Side-chain changes in a minibinder against a BlaI/MecI/CopY family regulator

The target was a BlaI/MecI/CopY family transcriptional regulator from a Candidatus Bathyarchaeota archaeon: MTDPEWIDFQPHKEDLSKVLGDLEADIMKTIWTIQTGDVKTIHKHLNMERKAAVTTVATVLDRLHAKGLVQRELVKEGGIRYVYSPAMTRTQFDSTVVRNVFKGLLESFGESAISYLVQSTGIEDKEVTEALKKRLEQIKAEE

The starting design was a 63-residue minibinder: DKIIKKFEKFFDLFQEAYNRLREKLKKRGGSEKEIEKLERLFEKFKEFLYFFLAAYKFIIKNQ

The site was largely helical, with a hydrophobic surface running from target Val98 through Phe109 and Leu117 to Ile139, bordered by charged residues. The binder laid two helices along it. All structures and effects described here were computed from models of the interface, not measured. Each variant was made from the best design so far, and its changes were kept only if it outperformed that design. Residues belong to the binder unless assigned to the target.

1. Phe14→Leu, Leu21→His and Tyr56→Trp had a strongly negative predicted effect. Phe14 had rested on target Phe109 and Ile114, Leu21 on target Leu117 and Val118, and Tyr56 on target Arg99 and Phe102. The variant could not be placed reliably, so its contacts were unknown; polar histidine may have suited its hydrophobic surroundings poorly.

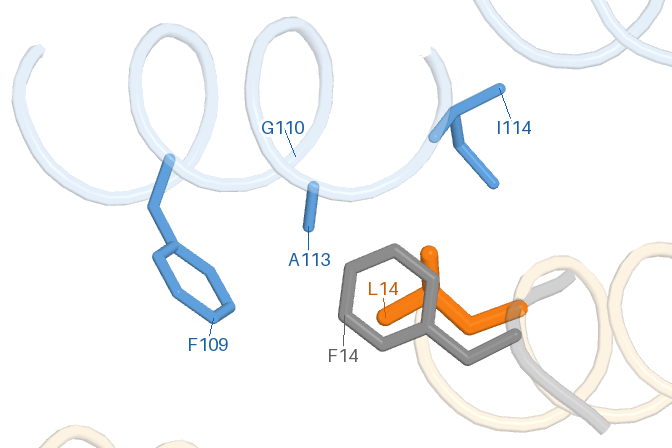
Phe14→Leu overlaid on the earlier pose near target Phe109 and Ile114, with the old side chain gray, the new one orange and target residues blue. In every panel, a dashed line is a polar contact in that particular model; the text follows the consensus of the predictions, so the two can differ.

2. Phe14→Glu, Phe52→Met and Ile60→His greatly underperformed in silico, yielding no dependable complex. Phe52 had covered target Phe102, Leu105 and Leu106, while Ile60 had met target Val98 and Arg99. Burying a charge at position 14 was one plausible cost.

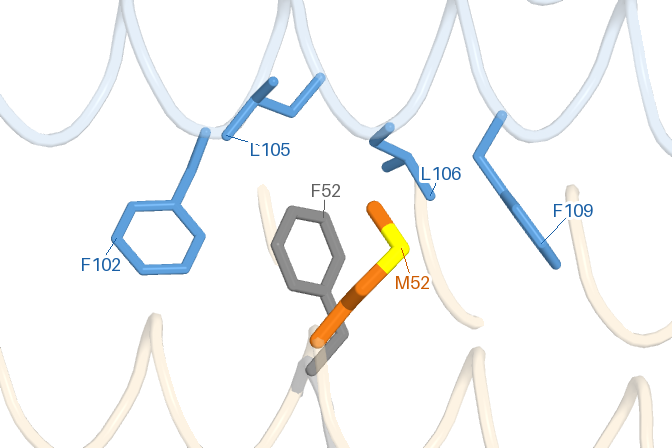
Phe52→Met overlaid on the earlier pose, with target Phe102, Leu105 and Leu106.

3. With Lys9→Trp and Asp12→Gln, the design was expected to be a much weaker binder. Lys9 had formed a salt bridge with target Glu142, whereas Asp12 had only grazed target Arg135. The new arrangement was uncertain, but tryptophan could not have supplied that charge pairing.

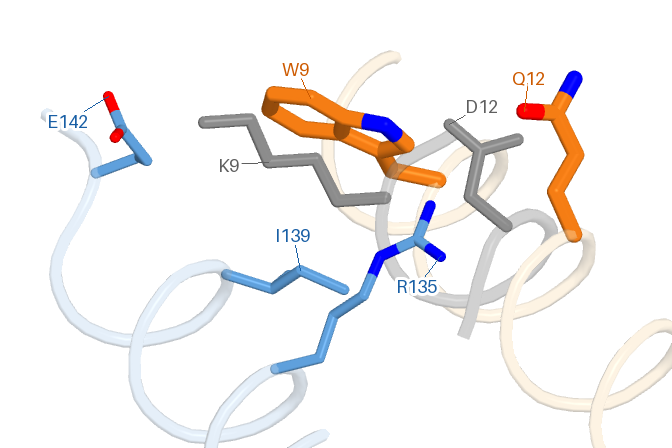
Lys9→Trp and Asp12→Gln beside target Arg135, Ile139 and Glu142.

4. Lys9→Arg, Leu13→Pro and Ala17→Lys were predicted to be very harmful. Leu13 had nestled among target Ile114, Arg135, Leu136 and Ile139, and Ala17 against target Leu132. No convincing complex emerged, perhaps because proline disrupted the first helix or lysine crowded a nonpolar contact.

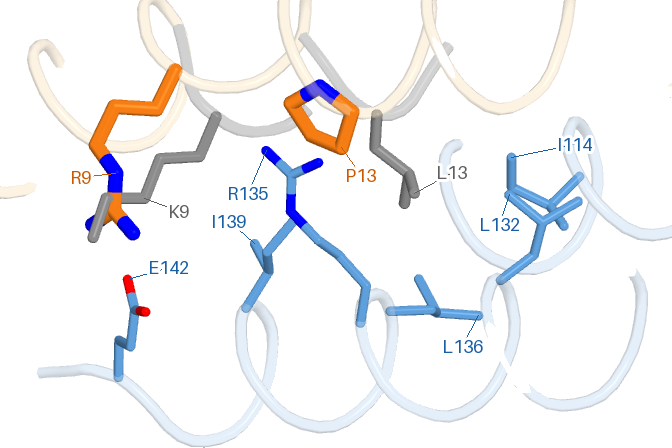
Leu13→Pro and Lys9→Arg superimposed on the earlier pose, with target Leu136, Ile139 and Glu142.

5. Lys6→Arg with Leu13→Ala underperformed by a wide margin in silico. Lys6 had paired with target Glu107 and hydrogen-bonded to the target backbone at Ile139, Lys140 and Glu142. The new contacts were unresolved, but arginine preserved the charge, while alanine presumably left a hydrophobic gap.

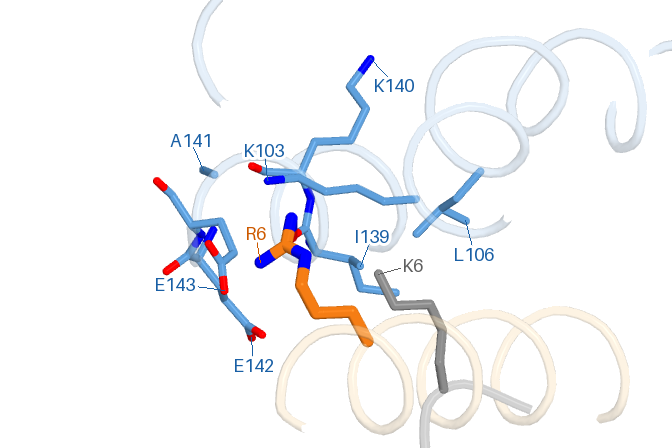
Lys6→Arg among target Lys103, Ile139 and Glu142.

6. The predicted effect of Lys6→Glu, Leu21→Pro and Gln63→Trp was sharply negative, and the binder's placement was unreliable. Glutamate may have repelled target Glu107, and proline may have bent the first helix. Gln63's hydrogen bond to target Ser95 was also at risk.

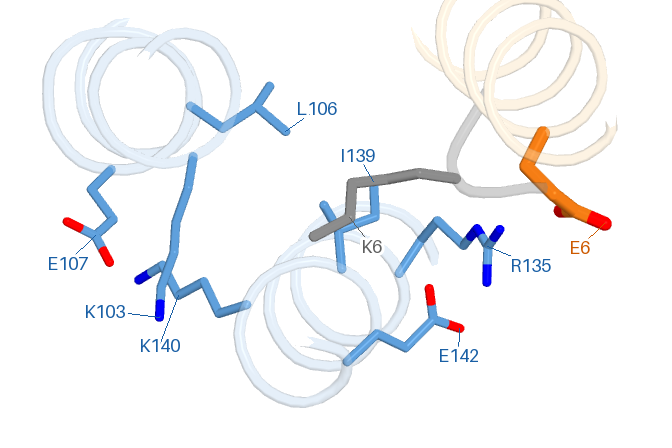
Lys6→Glu near target Lys103, Glu107 and Glu142.

7. Leu13→Ile and Phe45→Ile were expected to weaken binding greatly. On the second helix, Phe45 had spanned target Phe109, Ala113, Tyr116 and Leu117. Both replacements were hydrophobic, yet no trustworthy complex resulted, suggesting that shape or reach mattered at one or both positions.

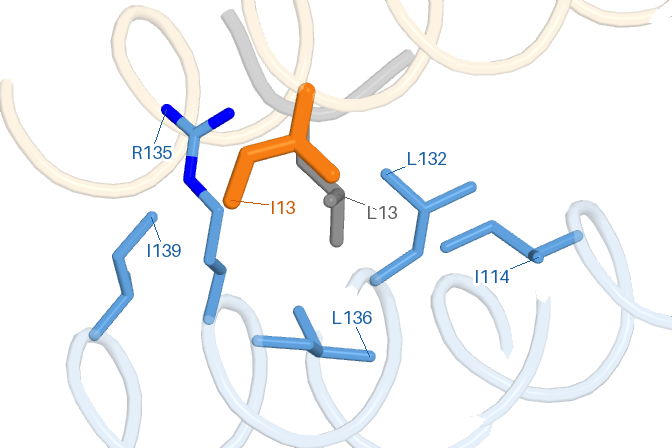
Leu13→Ile with target Ile114, Leu136 and Ile139.

8. Ala17→Val with Leu21→Ile was predicted to do considerable harm. The original residues had faced target Leu132 and the patch around target Leu117, respectively. Side chains that branch next to the backbone favor helices less, a possible explanation that the uncertain model could not confirm.

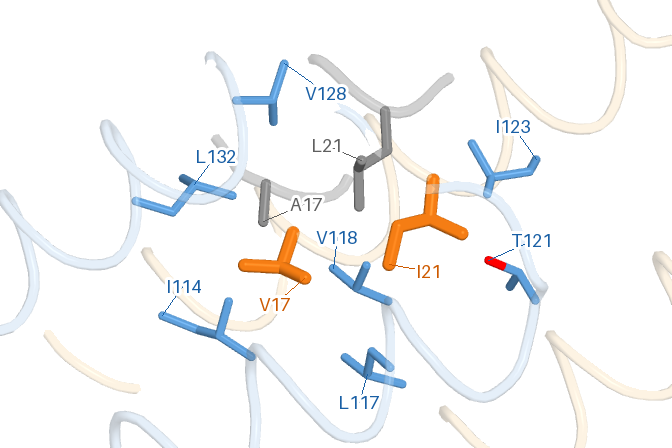
Leu21→Ile and Ala17→Val beside target Leu117, Val118 and Leu132.

9. The variant carrying Ala17→Arg and Leu49→Phe underperformed severely in silico and had no well-defined position on the target. Arginine may have been too long and polar for alanine's place against target Leu132. Phenylalanine also added bulk where Leu49 had touched target Phe109.

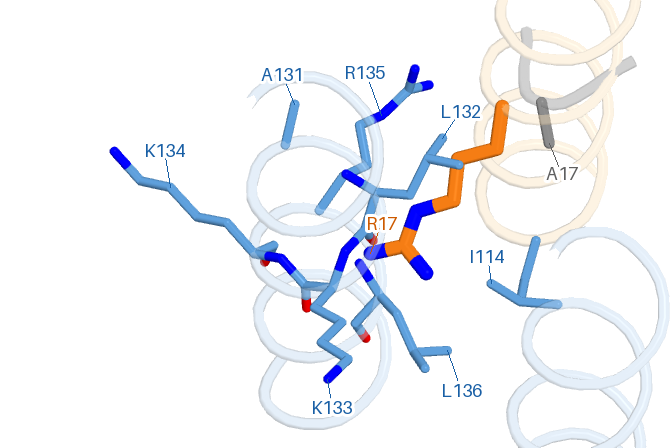
Ala17→Arg laid over the earlier pose, near target Leu132 and Arg135.

10. A much weaker binder was expected from Ala17→Ile, Leu38→Trp and Tyr56→Thr. The first two enlarged the side chains facing target Leu132 and Thr121, and the third removed a ring from target Arg99 and Phe102. Without a reliable structure, crowding and lost packing were both plausible.

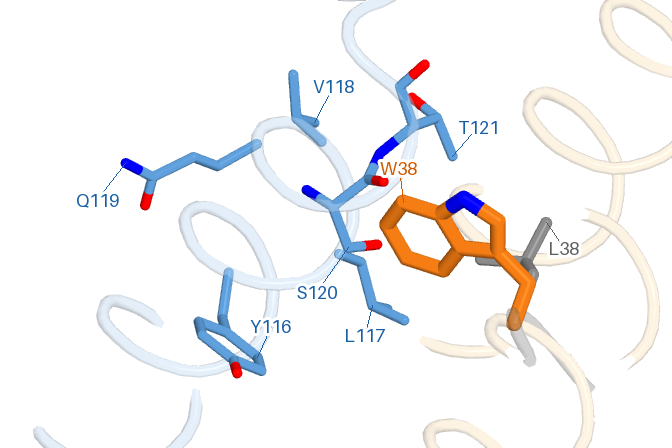
Leu38→Trp laid over the earlier pose, near target Leu117 and Thr121.

11. Phe10→Leu and Arg28→Glu had a large negative predicted effect, leaving the interface undetermined. Phe10 had reached from target Leu106 and Gly110 across to Leu136 and Ile139, probably too far for leucine. Glutamate could not donate Arg28's hydrogen bonds to the target backbone at Thr121 and Gly122.

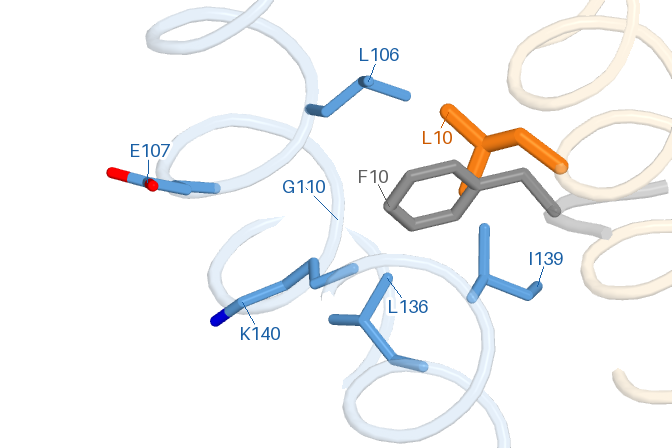
Phe10→Leu among target Leu106, Gly110, Leu136 and Ile139.

12. Asp1→Trp and Ala17→Phe were predicted to be highly harmful, and no credible complex formed in the model. Asp1 had scarcely met target Arg99, making a bulky ring against target Leu132 the likelier problem. Every enlargement of Ala17 had fared badly, although always alongside other changes.

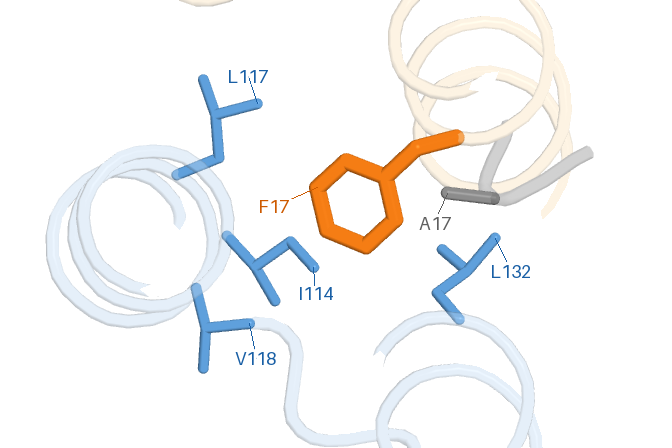
Ala17→Phe with target Ile114, Leu117 and Leu132.

13. Ile3→Glu with Lys9→Tyr markedly underperformed in silico. Ile3 had lain against target Arg99 and Lys103, where an acid might seem suitable, but the binder could not be positioned with confidence. Losing that packing, or Lys9's salt bridge to target Glu142, may have outweighed any attraction.

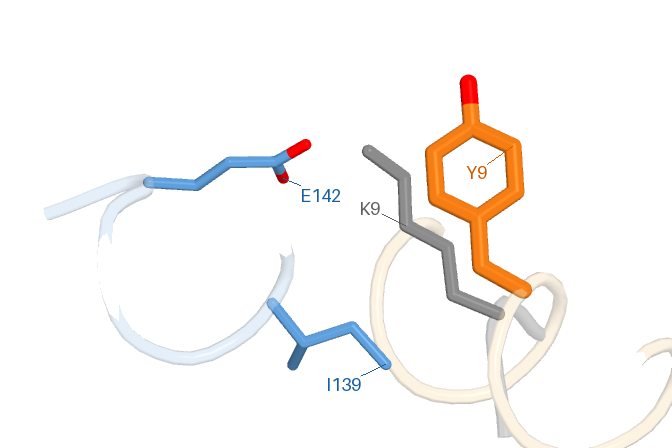
Lys9→Tyr beside target Ile139 and Glu142.

14. Phe14→Leu and Gln63→Met had a positive predicted effect, and both were carried forward. At the binder's end, Met63 exchanged the hydrogen bond to target Ser95 for broader packing on target Asp94, Ser95 and Val98. Leu14 only brushed target Ala113, Ile114 and Leu117, making less contact than phenylalanine had. Methionine's flexible, nonpolar chain offered one explanation, though neither change was tested alone. Leu14 now seemed an unlikely sole cause of the result in variant 1.

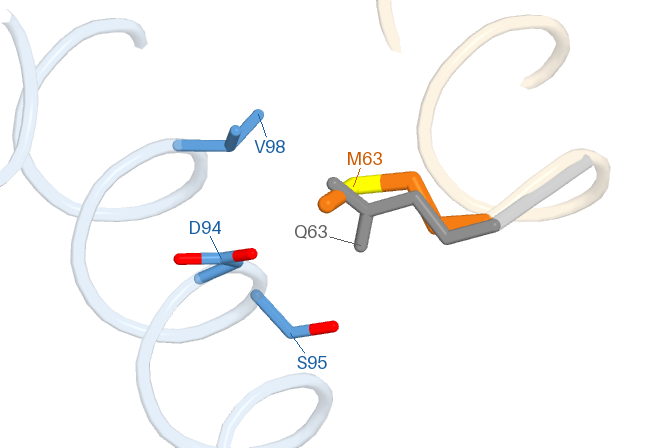
Gln63→Met with target Asp94, Ser95 and Val98.

15. Leu38→Ala, Phe48→Tyr and Leu49→Phe gave what was expected to be a far weaker binder than the new best design so far. Positions 48 and 49 still rested on target Phe109, but Ala38 hardly reached target Thr121. Lys24 also lost packing on target Asp125 and Val128, suggesting that this end of the interface had loosened.

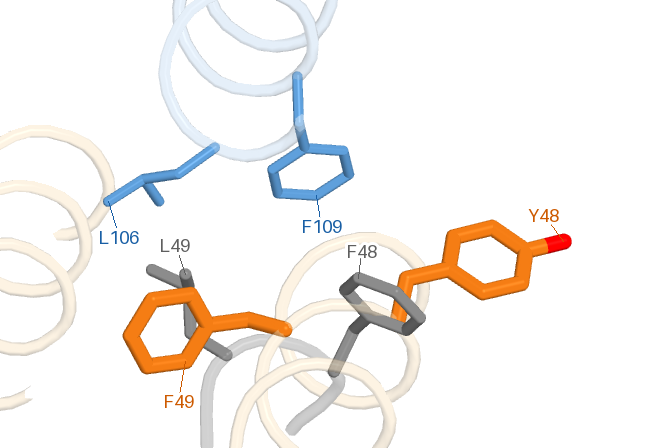
Leu49→Phe and Phe48→Tyr near target Leu106 and Phe109.

16. Together, Phe10→Leu, Arg28→Glu and Ala55→Val were predicted to be very harmful. Leu10 kept target Leu106 and Gly110 but lost target Glu107, Leu136 and Ile139. Glu28 gave up the backbone hydrogen bond to target Gly122, while Val55, like alanine, merely skimmed target Phe102. The pair shared with variant 11 was therefore the probable cause.

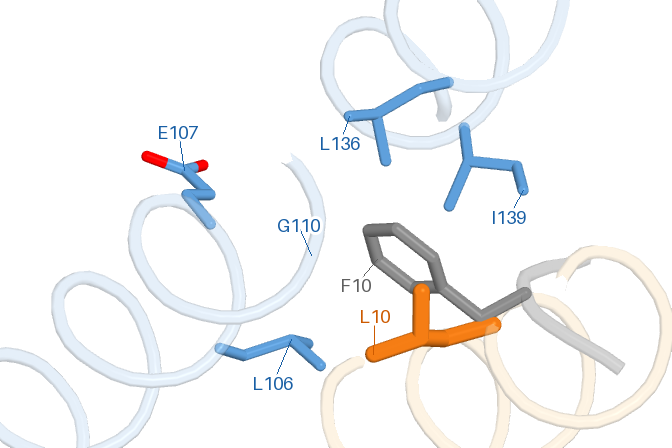
Phe10→Leu beside target Leu106, Gly110 and Ile139.

17. Leu13→Tyr, Leu14→Phe and Leu21→His underperformed heavily in silico, with no reliable placement. Position 14 simply regained its starting residue, so suspicion fell on the other two. Both introduced polar rings where leucines had fitted hydrophobic surfaces, around target Leu136 and Leu117 respectively.

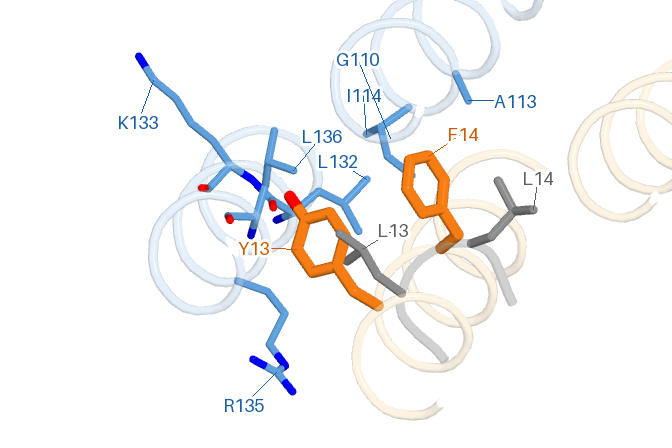
Leu13→Tyr and Leu14→Phe superimposed on the earlier pose, with target Ala113, Ile114 and Leu136.

18. For Ile3→Leu, Leu13→Ala and Met63→Leu, the predicted effect was strongly negative. Ala13 retained target Arg135 but lost target Ile114, Leu136 and Ile139, and Leu63 no longer reached target Val98. Leu3 gained target Phe102, apparently too little to repay the missing hydrophobic contact.

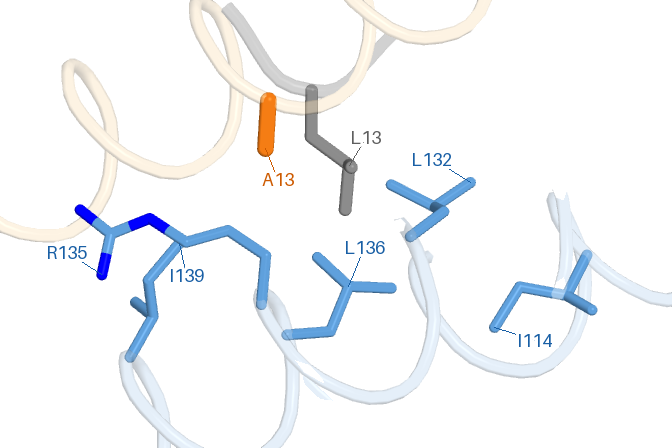
Leu13→Ala among target Ile114, Arg135, Leu136 and Ile139.

19. Phe10→Tyr, Leu41→Asp and Phe48→Ile outperformed the best design so far in silico and were kept. Tyr10 lost target Glu107 and Leu136 but, unlike leucine, still linked target Leu106 and Gly110 to Ile139. Asp41 kept target Tyr116 while losing target Leu117, and Ile48 stayed on target Phe109. Elsewhere, Leu21 and Arg28 gained target Ile123, Phe52 shifted from target Phe102 to Phe109, and Lys6 lost its salt bridge to target Glu107. These mixed shifts did not clearly explain the gain.

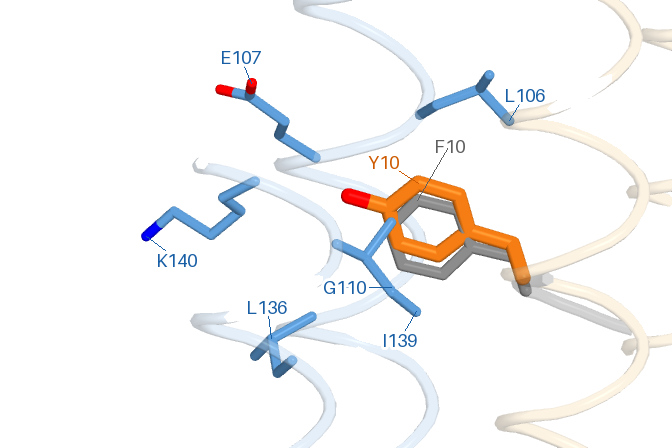
Phe10→Tyr with target Leu106, Gly110 and Ile139.

Variant 19 was the best overall and far outperformed the starting design in silico, with a confidently predicted interface. It carried Phe10→Tyr, Phe14→Leu, Leu41→Asp, Phe48→Ile and Gln63→Met: DKIIKKFEKYFDLLQEAYNRLREKLKKRGGSEKEIEKLERDFEKFKEILYFFLAAYKFIIKNM

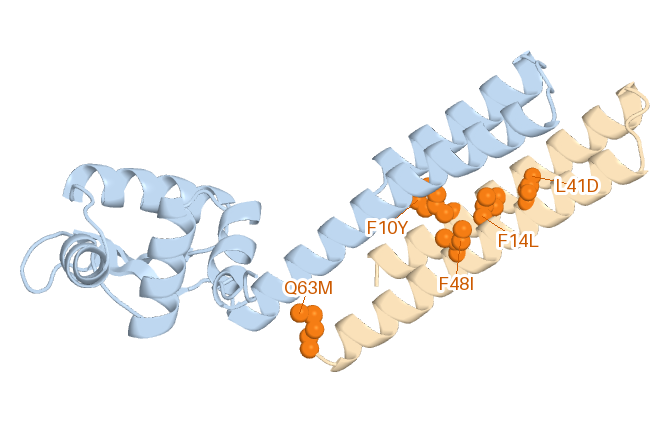
The final complex, with the target pale blue, the binder pale orange and side chains that differ from the start as orange spheres.

Because changes always came in groups, the preferences of single positions remained inferences. On the first helix, the predictions favored an aromatic ring at position 10 between target Leu106 and Ile139, leucine at 13 against target Ile114 and Leu136, alanine at 17 against target Leu132, and leucine at 21 against target Leu117 and Val118. On the second, they favored hydrophobic residues at 45, 48, 49 and 52 around target Phe109, with Leu38 on target Thr121. Tyr56, Ile60 and the terminal Met63 covered the region around target Val98 and Arg99. At the edges, the best design retained Lys6 and Arg28 for hydrogen bonds to the target backbone, and Lys9 for pairing with target Glu142.

The predictions accommodated leucine at 14, aspartate at 41 and isoleucine at 48. They disfavored variants that enlarged Ala17, replaced Leu13 or Leu21, removed the ring at 10, put proline in the first helix, or took the positive charge from positions 6, 9 or 28.